Designing a nanobody against diacetyl reductase

The binder covers a patch of diacetyl reductase [(S)-acetoin forming] where exposed beta strand runs between two helices, mixing hydrophobic and charged side chains. All structures and binding effects here are computed estimates that experiments would have to confirm.

Target sequence: MSSHTQRKPVALAIGAGDGIGAAFARRFARSGYSVVVARRDAGKSEDLINTLAAEGHSLQAVSLDARDPEQISSLFDKVEQEVGKIEVVLFNAGSNSPFPFIETDPVIFRKIWELACFGGFLTMREAAARMVPRGKGTILVTGASASLRGKAGFGAFASAKHGLRALAQSLAREIGPKGVHVVHLVIDAGVDMPAIHERRRKKFGDDHVDEENILVKPDSVAEAFHTLVKQPKDAWTHELDLRPYGEDW

Starting nanobody: QVQLVESGGGLVQAGDSLRLSCAASGRTGSLSNTGWFRQALGKEREFVAVIDWGFGNTYYTDSVKGRFTISRDNAKNTVYLQMNSLKPEDTAVYYCARTLYFSFDPPTSEKDYHYWGQGTQVTVSS

A model of the two together, with the target as the first chain:
């Protein structure tokens, strides 16, 4: 076996959609990683796979239910066996749809928690199990303003995101000394995606145009993730609050 | 791009066995599902079997369970369909197919598959 057959390190994203997940995939694929993205419908990643392949970069996609312990465990095993050693994991799952508190169906509440919190636990547990014996790796966990504040209408989502934040803190304390970097990155703003423009038009009128300086671009978030992975051990960031420069506090 | 080439079809008697091969070439990702479909004259193409890449999990349509076995040889980048106890009803063109992405739920719809072979004829006489 020659050196050109050595597998690239893997960057794995769970809950990878068309915004943050796709930007993560582009940034890491172009930085010497084999990238695997997992989402409910991997078919939606087809154009991105083909674009990156045309550039000579590796992106593979997996359809899975991030709430399923067996699927998450099997995904980590299969990626390690078939693709390469997982060195970076991003957990980026959850829905921020509003539900008035007293009208929130308990089944919906449980599903929100299962996706945004329990899925994060499953992902972090499997990543840690493989990174700790190696003494290296980075676990990136996507937070939101709901990780820090319980805004009216977001009780279910905020409870899940606060729980996810606590899990990241607990894991960082256990495995940081063992050489594994756990980061909670708070995207404390709207992300520049078609969906947010549509919501703001509904709120402020059909003629509303958002100023560019109040939204975070997905590629900027991906750049922050890549910077965090490259941090020296003596100056690891655990929690980062990412905000666009023009938005009022 | 991935090219898929089937081989091993032919004319056999009921009760006989055949082994179909599907050789893949080109740039192939390791996280995928590979399956077999078949199309009898005048009928729609139907799912037969699928194997995942890696752990070797398999899934079969009910009419072939116990008679057909899908397997793979990773070193040769080849997937096989061993067809035992063949019946006239198994007469069809058999197509190898491969997904662009992997799914834990077995992909049984032809819409799930992105790469297709040209097909190989299997004819089972009574």

Numbering runs sequentially along each chain. Edits always change the binder, and each design is built from and compared with the best so far, the incumbent.

1. Problem: In CDR1, S30 hydrogen-bonds to the backbone of target E82; in CDR3, L100 rests on target E46 and I49. How does predicted binding shift, if at all, with S30R and L100F? Solution: It shifts far downward, and the starting design stays. No reliable pose emerges. Either larger side chain may crowd the helix it faces.

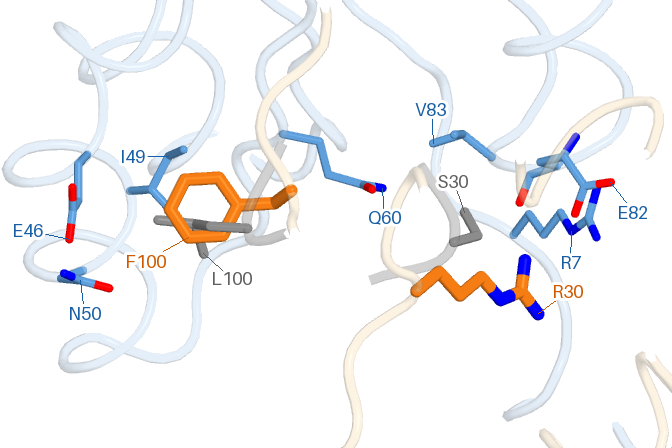
S30R and L100F laid onto the starting pose near target E46, I49 and E82, with old side chains gray, new ones orange and target residues blue. The close-ups each come from a single predicted structure, whose polar contacts are dashed; the description keeps to bonds found in a majority of the models.

2. Problem: F55 in CDR2 lies against target D77 and K78, while H114 in CDR3 grazes target E46. How would binding shift with F55I and H114R? Solution: It is predicted to strengthen, and both edits are kept. I55 makes no lasting contact, but R114 forms a salt bridge with E46, and binder F104 gains a backbone hydrogen bond with target S63. The charge pairing is a plausible cause, though untested alone.

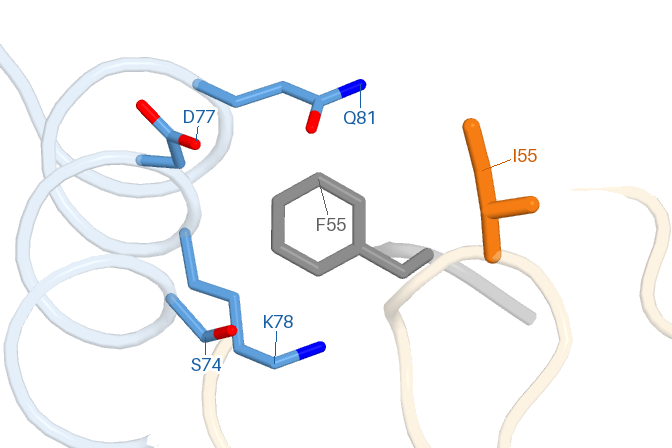
F55I beside target S74, D77 and K78.

3. Problem: S30 hydrogen-bonds to target Q60 and E82, and G54 in CDR2 just reaches target K78. Is the S30V, G54A variant a weaker or stronger partner? Solution: Stronger, the prediction suggests, so it becomes the incumbent. V30 only brushes Q60, while A54 and binder W53 settle against K78, which binder F102 leaves. Covering the lysine's hydrocarbon stem may outweigh the lost hydrogen bonds.

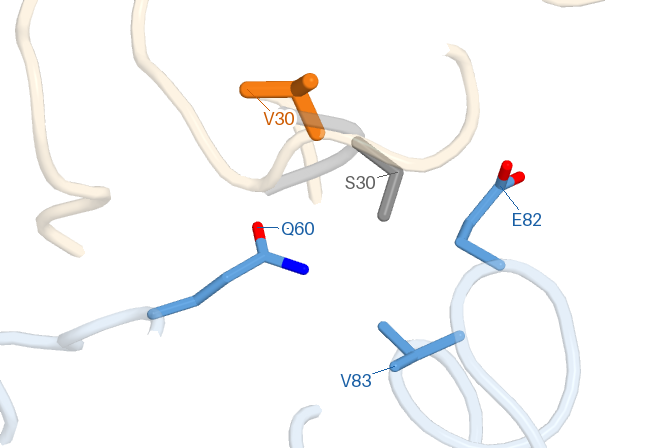
S30V near target Q60, E82 and V83.

4. Problem: L31 in CDR1 touches target V36, Q60 and V83, and I55 skims target S74. Does binding move with L31W and I55F? Solution: Hardly, as modelled, so the incumbent stays. The pose shifts: W31 leaves V36 and adds target V62, K78 and V79, F55 meets S74 and K78, and binder R27 reaches target N50 and A53. Binder W53 loses its packing against K78 and E82, perhaps cancelling the gains.

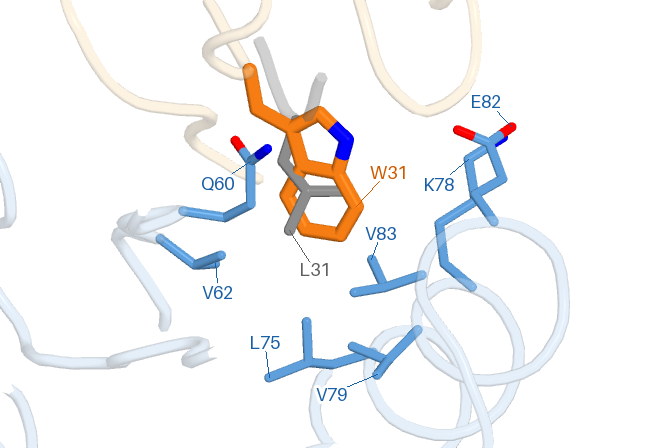
L31W among target Q60, V62, K78, V79 and V83.

5. Problem: R27 in CDR1 has no lasting contact. In CDR3, F102 pairs its backbone with target A61 and S63, and F104 nestles among target V62, L64, Q71, S74 and L75. What would R27Y, F102W and F104W do to binding? Solution: It is expected to weaken greatly, and the edits are dropped. No dependable pose is found, possibly because tryptophan is too bulky along the strand.

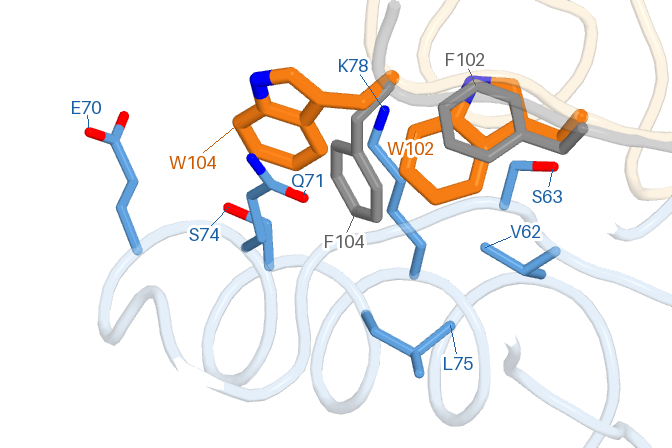
F102W and F104W near target V62, S63, Q71 and L75.

6. Problem: L31 still touches target V36, Q60 and V83, I55 skims target S74, and P107 in CDR3 has no steady partner. Do L31W, I55F and P107N make a weaker or stronger binder? Solution: Stronger, by prediction, and all are kept. W31 spreads over target Q60, V62, L75, K78, V79 and V83, and F55 leans on K78. The backbones of binder A54 and L100 bond to target K78 and E46 respectively, while R114 trades E46 for target D47. Only P107N separates this from design 4. Since N107 makes no stable contact, removing proline may help the loop settle.

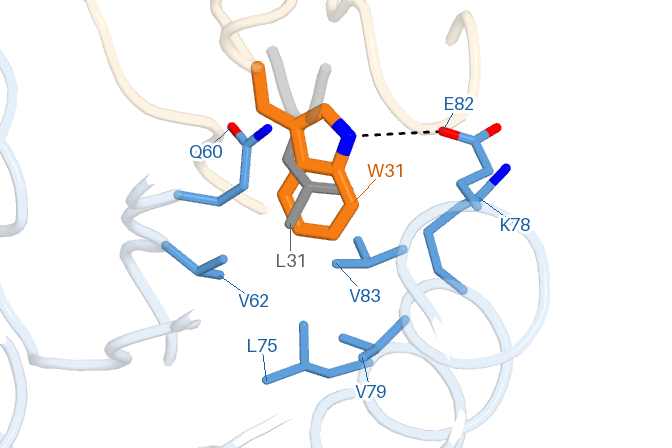
L31W with target V62, L75, K78, V79 and V83.

7. Problem: W53 in CDR2 and S109 in CDR3 now lack steady contacts, and D105 in CDR3 grazes target Q71. Which way does predicted binding go with W53R, D105R and S109D? Solution: Upward, giving a new incumbent. None of the new side chains engages the target steadily, so contacts do not explain the gain.

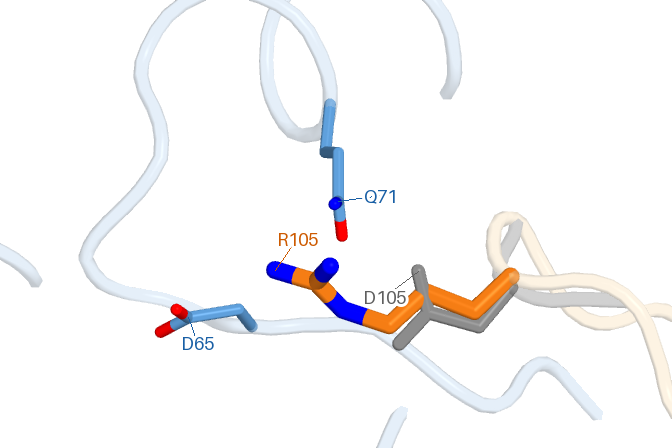
D105R near target D65 and Q71.

8. Problem: R27 and CDR3's Y115 now hydrogen-bond to target N50, and R27 also rests on target A53. How would binding respond to R27I and Y115L? Solution: It would likely weaken, the model suggests, so neither is kept. Both positions lose contact, and binder L100 and Y101 loosen their hold on target E46. Aliphatic side chains cannot hydrogen-bond to asparagine, which may explain the decline.

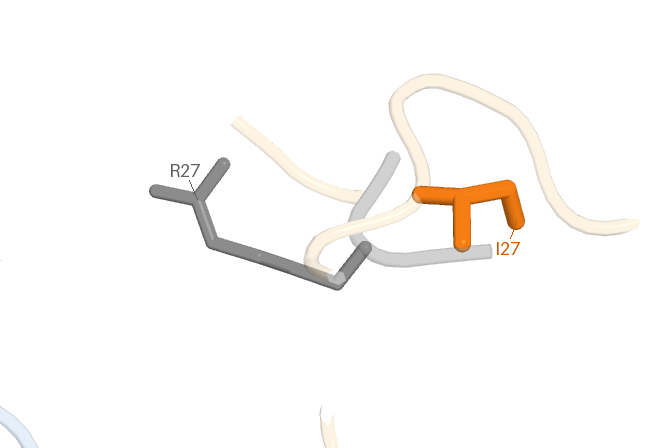
R27I, with the old binder laid onto the new pose and no target residue close enough to draw.

9. Problem: S32 and N33 in CDR1 and G56 in CDR2 have no steady target partners. Is the S32G, N33L, G56S variant weaker or stronger? Solution: Stronger, as computed, and it takes over as incumbent. The edited residues still make no lasting contact. R27 adds a hydrogen bond to the backbone of target N50, while W31 loses one to target E82. Any benefit is probably indirect, through loop shape.

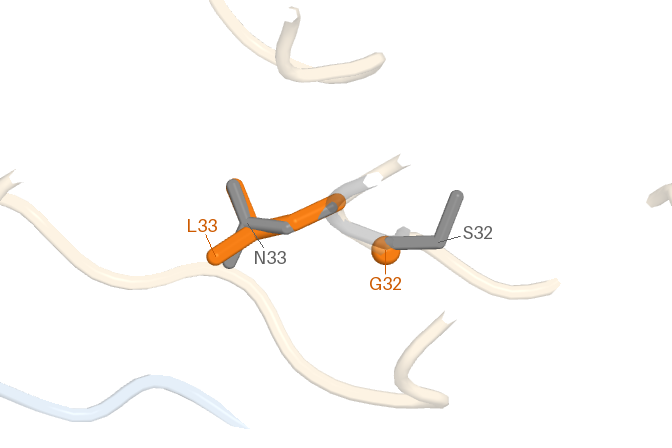
S32G and N33L, with no target residue near enough to draw.

10. Problem: L100 lies against target E46 and I49, and F104 occupies its site among target V62, L64 and L75. How does binding shift with L100R and F104L? Solution: Far downward in the prediction, with no trustworthy pose, so the incumbent stands. Leucine may underfill the ring's site, or arginine may sit poorly against I49.

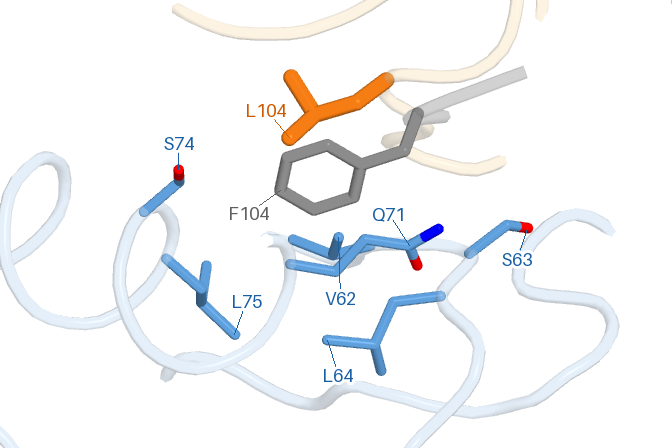
F104L laid onto the incumbent's pose near target V62, L64, Q71 and L75.

11. Problem: R27 and Y115 hold target N50, while F104 spans from the target's strand to S74 and L75. How would binding change with R27S, F104G and Y115I? Solution: It is predicted to weaken sharply, and the edits are discarded. The pose is unresolved. Glycine would leave the hydrophobic site empty, but losing the N50 bonds could also be responsible.

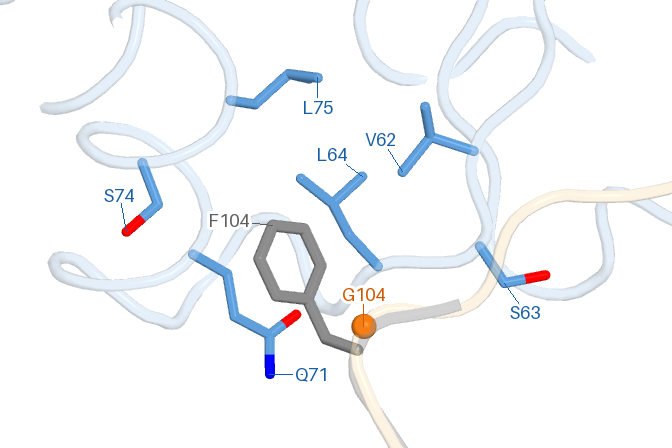
F104G laid onto the incumbent's pose beside target V62, L64, S74 and L75.

12. Problem: F55 touches target S74 and K78, L100 touches target E46 and I49, and Y101 in CDR3 covers target A42, G43, E46, A61 and S63. Do F55W, L100I and Y101E give a weaker or stronger partner? Solution: Much weaker, the model indicates, so nothing carries forward. No convincing pose appears. One suspect is glutamate, which removes a flat ring and puts negative charge near E46.

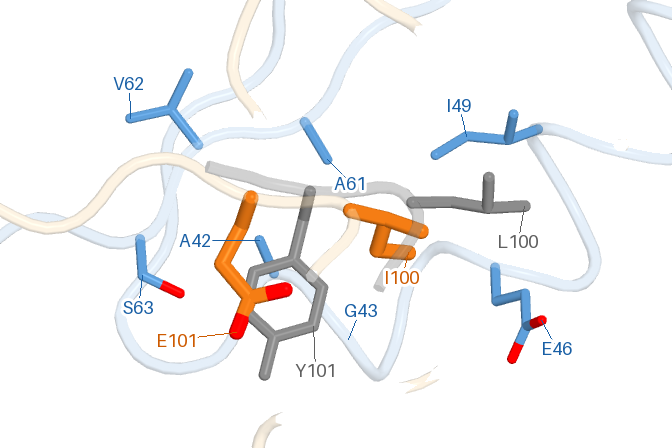
Y101E and L100I near target A42, G43, E46 and I49.

13. Problem: R27 bonds to both the side chain and backbone of target N50, which Y115 also holds. How does computed binding shift with R27S and Y115M? Solution: Steeply downward, leaving the incumbent in place. Neither replacement keeps contact. Serine is probably too short, and methionine lacks tyrosine's hydroxyl. As in design 8, both positions change together, so their shares are unknown.

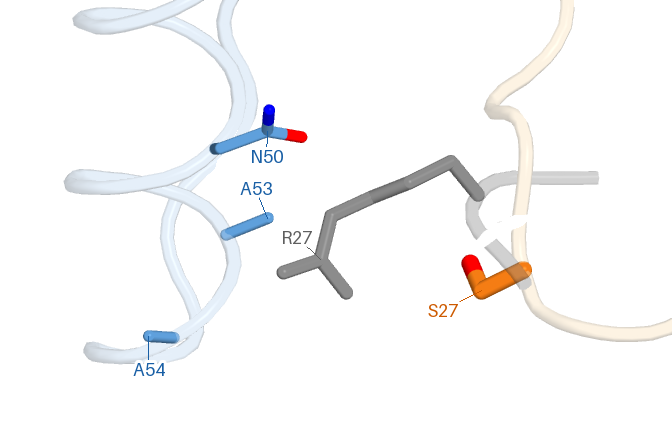
R27S near target N50, A53 and A54.

14. Problem: R27 grips target N50, G29 in CDR1 bonds through its backbone to target Q60, and Y101 stretches from target A42 to S63. What would R27K, G29N and Y101W do to binding? Solution: It is expected to weaken greatly, and the edits are set aside. K27 touches N50 and A53 without hydrogen bonds, N29 keeps the Q60 bond, and W101 gains a hydrogen bond to target E46 but leaves S63. Lysine may be a poor substitute for arginine's branched hydrogen-bonding tip, though the other edits could contribute.

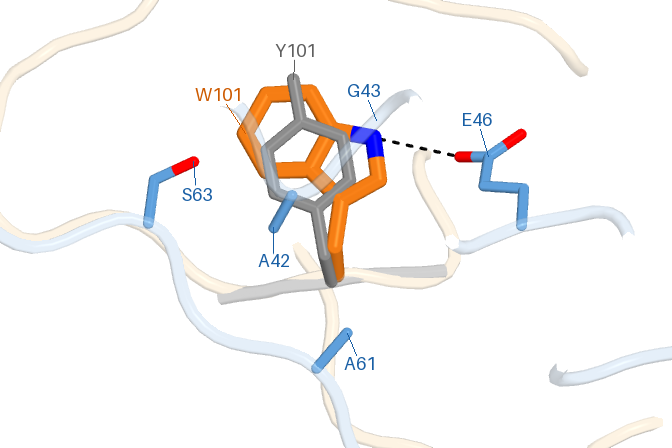
Y101W beside target A42, G43, E46, A61 and S63.

15. Problem: V30 now touches target I49, W31 covers target Q60, V62, K78, V79 and V83, and F102 pairs with the target's strand. Is the V30S, W31V, F102Y variant weaker or stronger? Solution: Far weaker, by prediction, so the incumbent remains. Y102 preserves the strand contacts, but S30 lets go, V31 touches only Q60, and binder G29 loses its bond there. Lost hydrophobic coverage by CDR1 seems the likeliest cause.

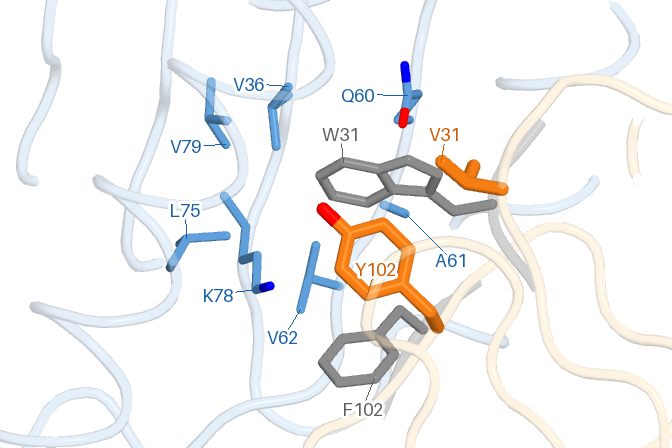
W31V and F102Y near target Q60, V62, K78 and V79.

16. Problem: L100 rests on target E46 and I49, F104 sits among target V62, L64 and L75, and R114 forms salt bridges with target E46 and D47. How does binding shift with L100I, F104P and R114T? Solution: Far downward, as modelled, and the edits are dropped. No credible pose results. Proline removes the aromatic ring and constrains the backbone, while threonine gives up the charge pairing; either could matter.

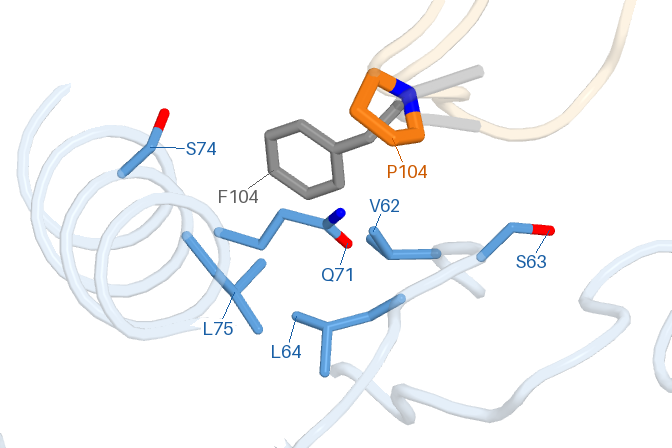
F104P near target V62, L64, Q71 and L75.

The best overall is design 9, predicted to bind far better than the start, with a confidently modelled interface. It carries the edits of designs 2, 3, 6, 7 and 9, with position 55 back at phenylalanine.

Final nanobody: QVQLVESGGGLVQAGDSLRLSCAASGRTGVWGLTGWFRQALGKEREFVAVIDRAFSNTYYTDSVKGRFTISRDNAKNTVYLQMNSLKPEDTAVYYCARTLYFSFRPNTDEKDYRYWGQGTQVTVSS

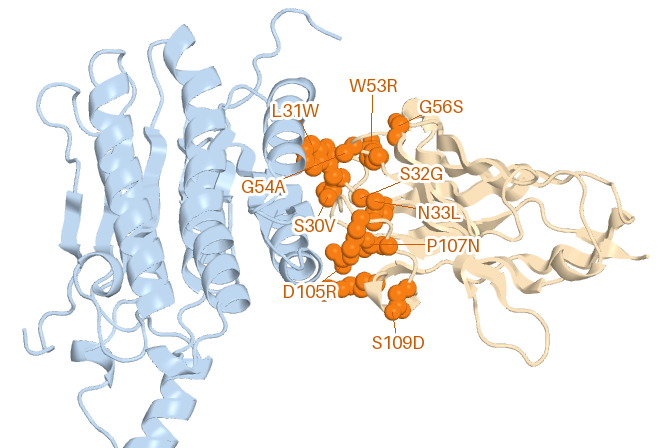
The final complex, with the target pale blue, the binder pale orange and side chains that differ from the start as orange spheres.

The predictions favor a CDR3 that pairs with the target's strand through the backbone of F102, flanked by leucine at 100 against target I49, tyrosine at 101 over target A42 and G43, and phenylalanine at 104 among target V62, L64 and L75. They favor a broad hydrophobic side chain at binder 31 over target V62, V79 and V83, with A54 and F55 covering target K78. On the polar side, they favor arginine at binder 114 for target E46 and D47, and R27 and Y115 as hydrogen-bonding partners for target N50.

The predictions argue against replacing L100, Y101 or F104, shrinking W31 to valine, or giving up the N50 bonds. These edits always came in groups, so the case against each one alone remains an inference.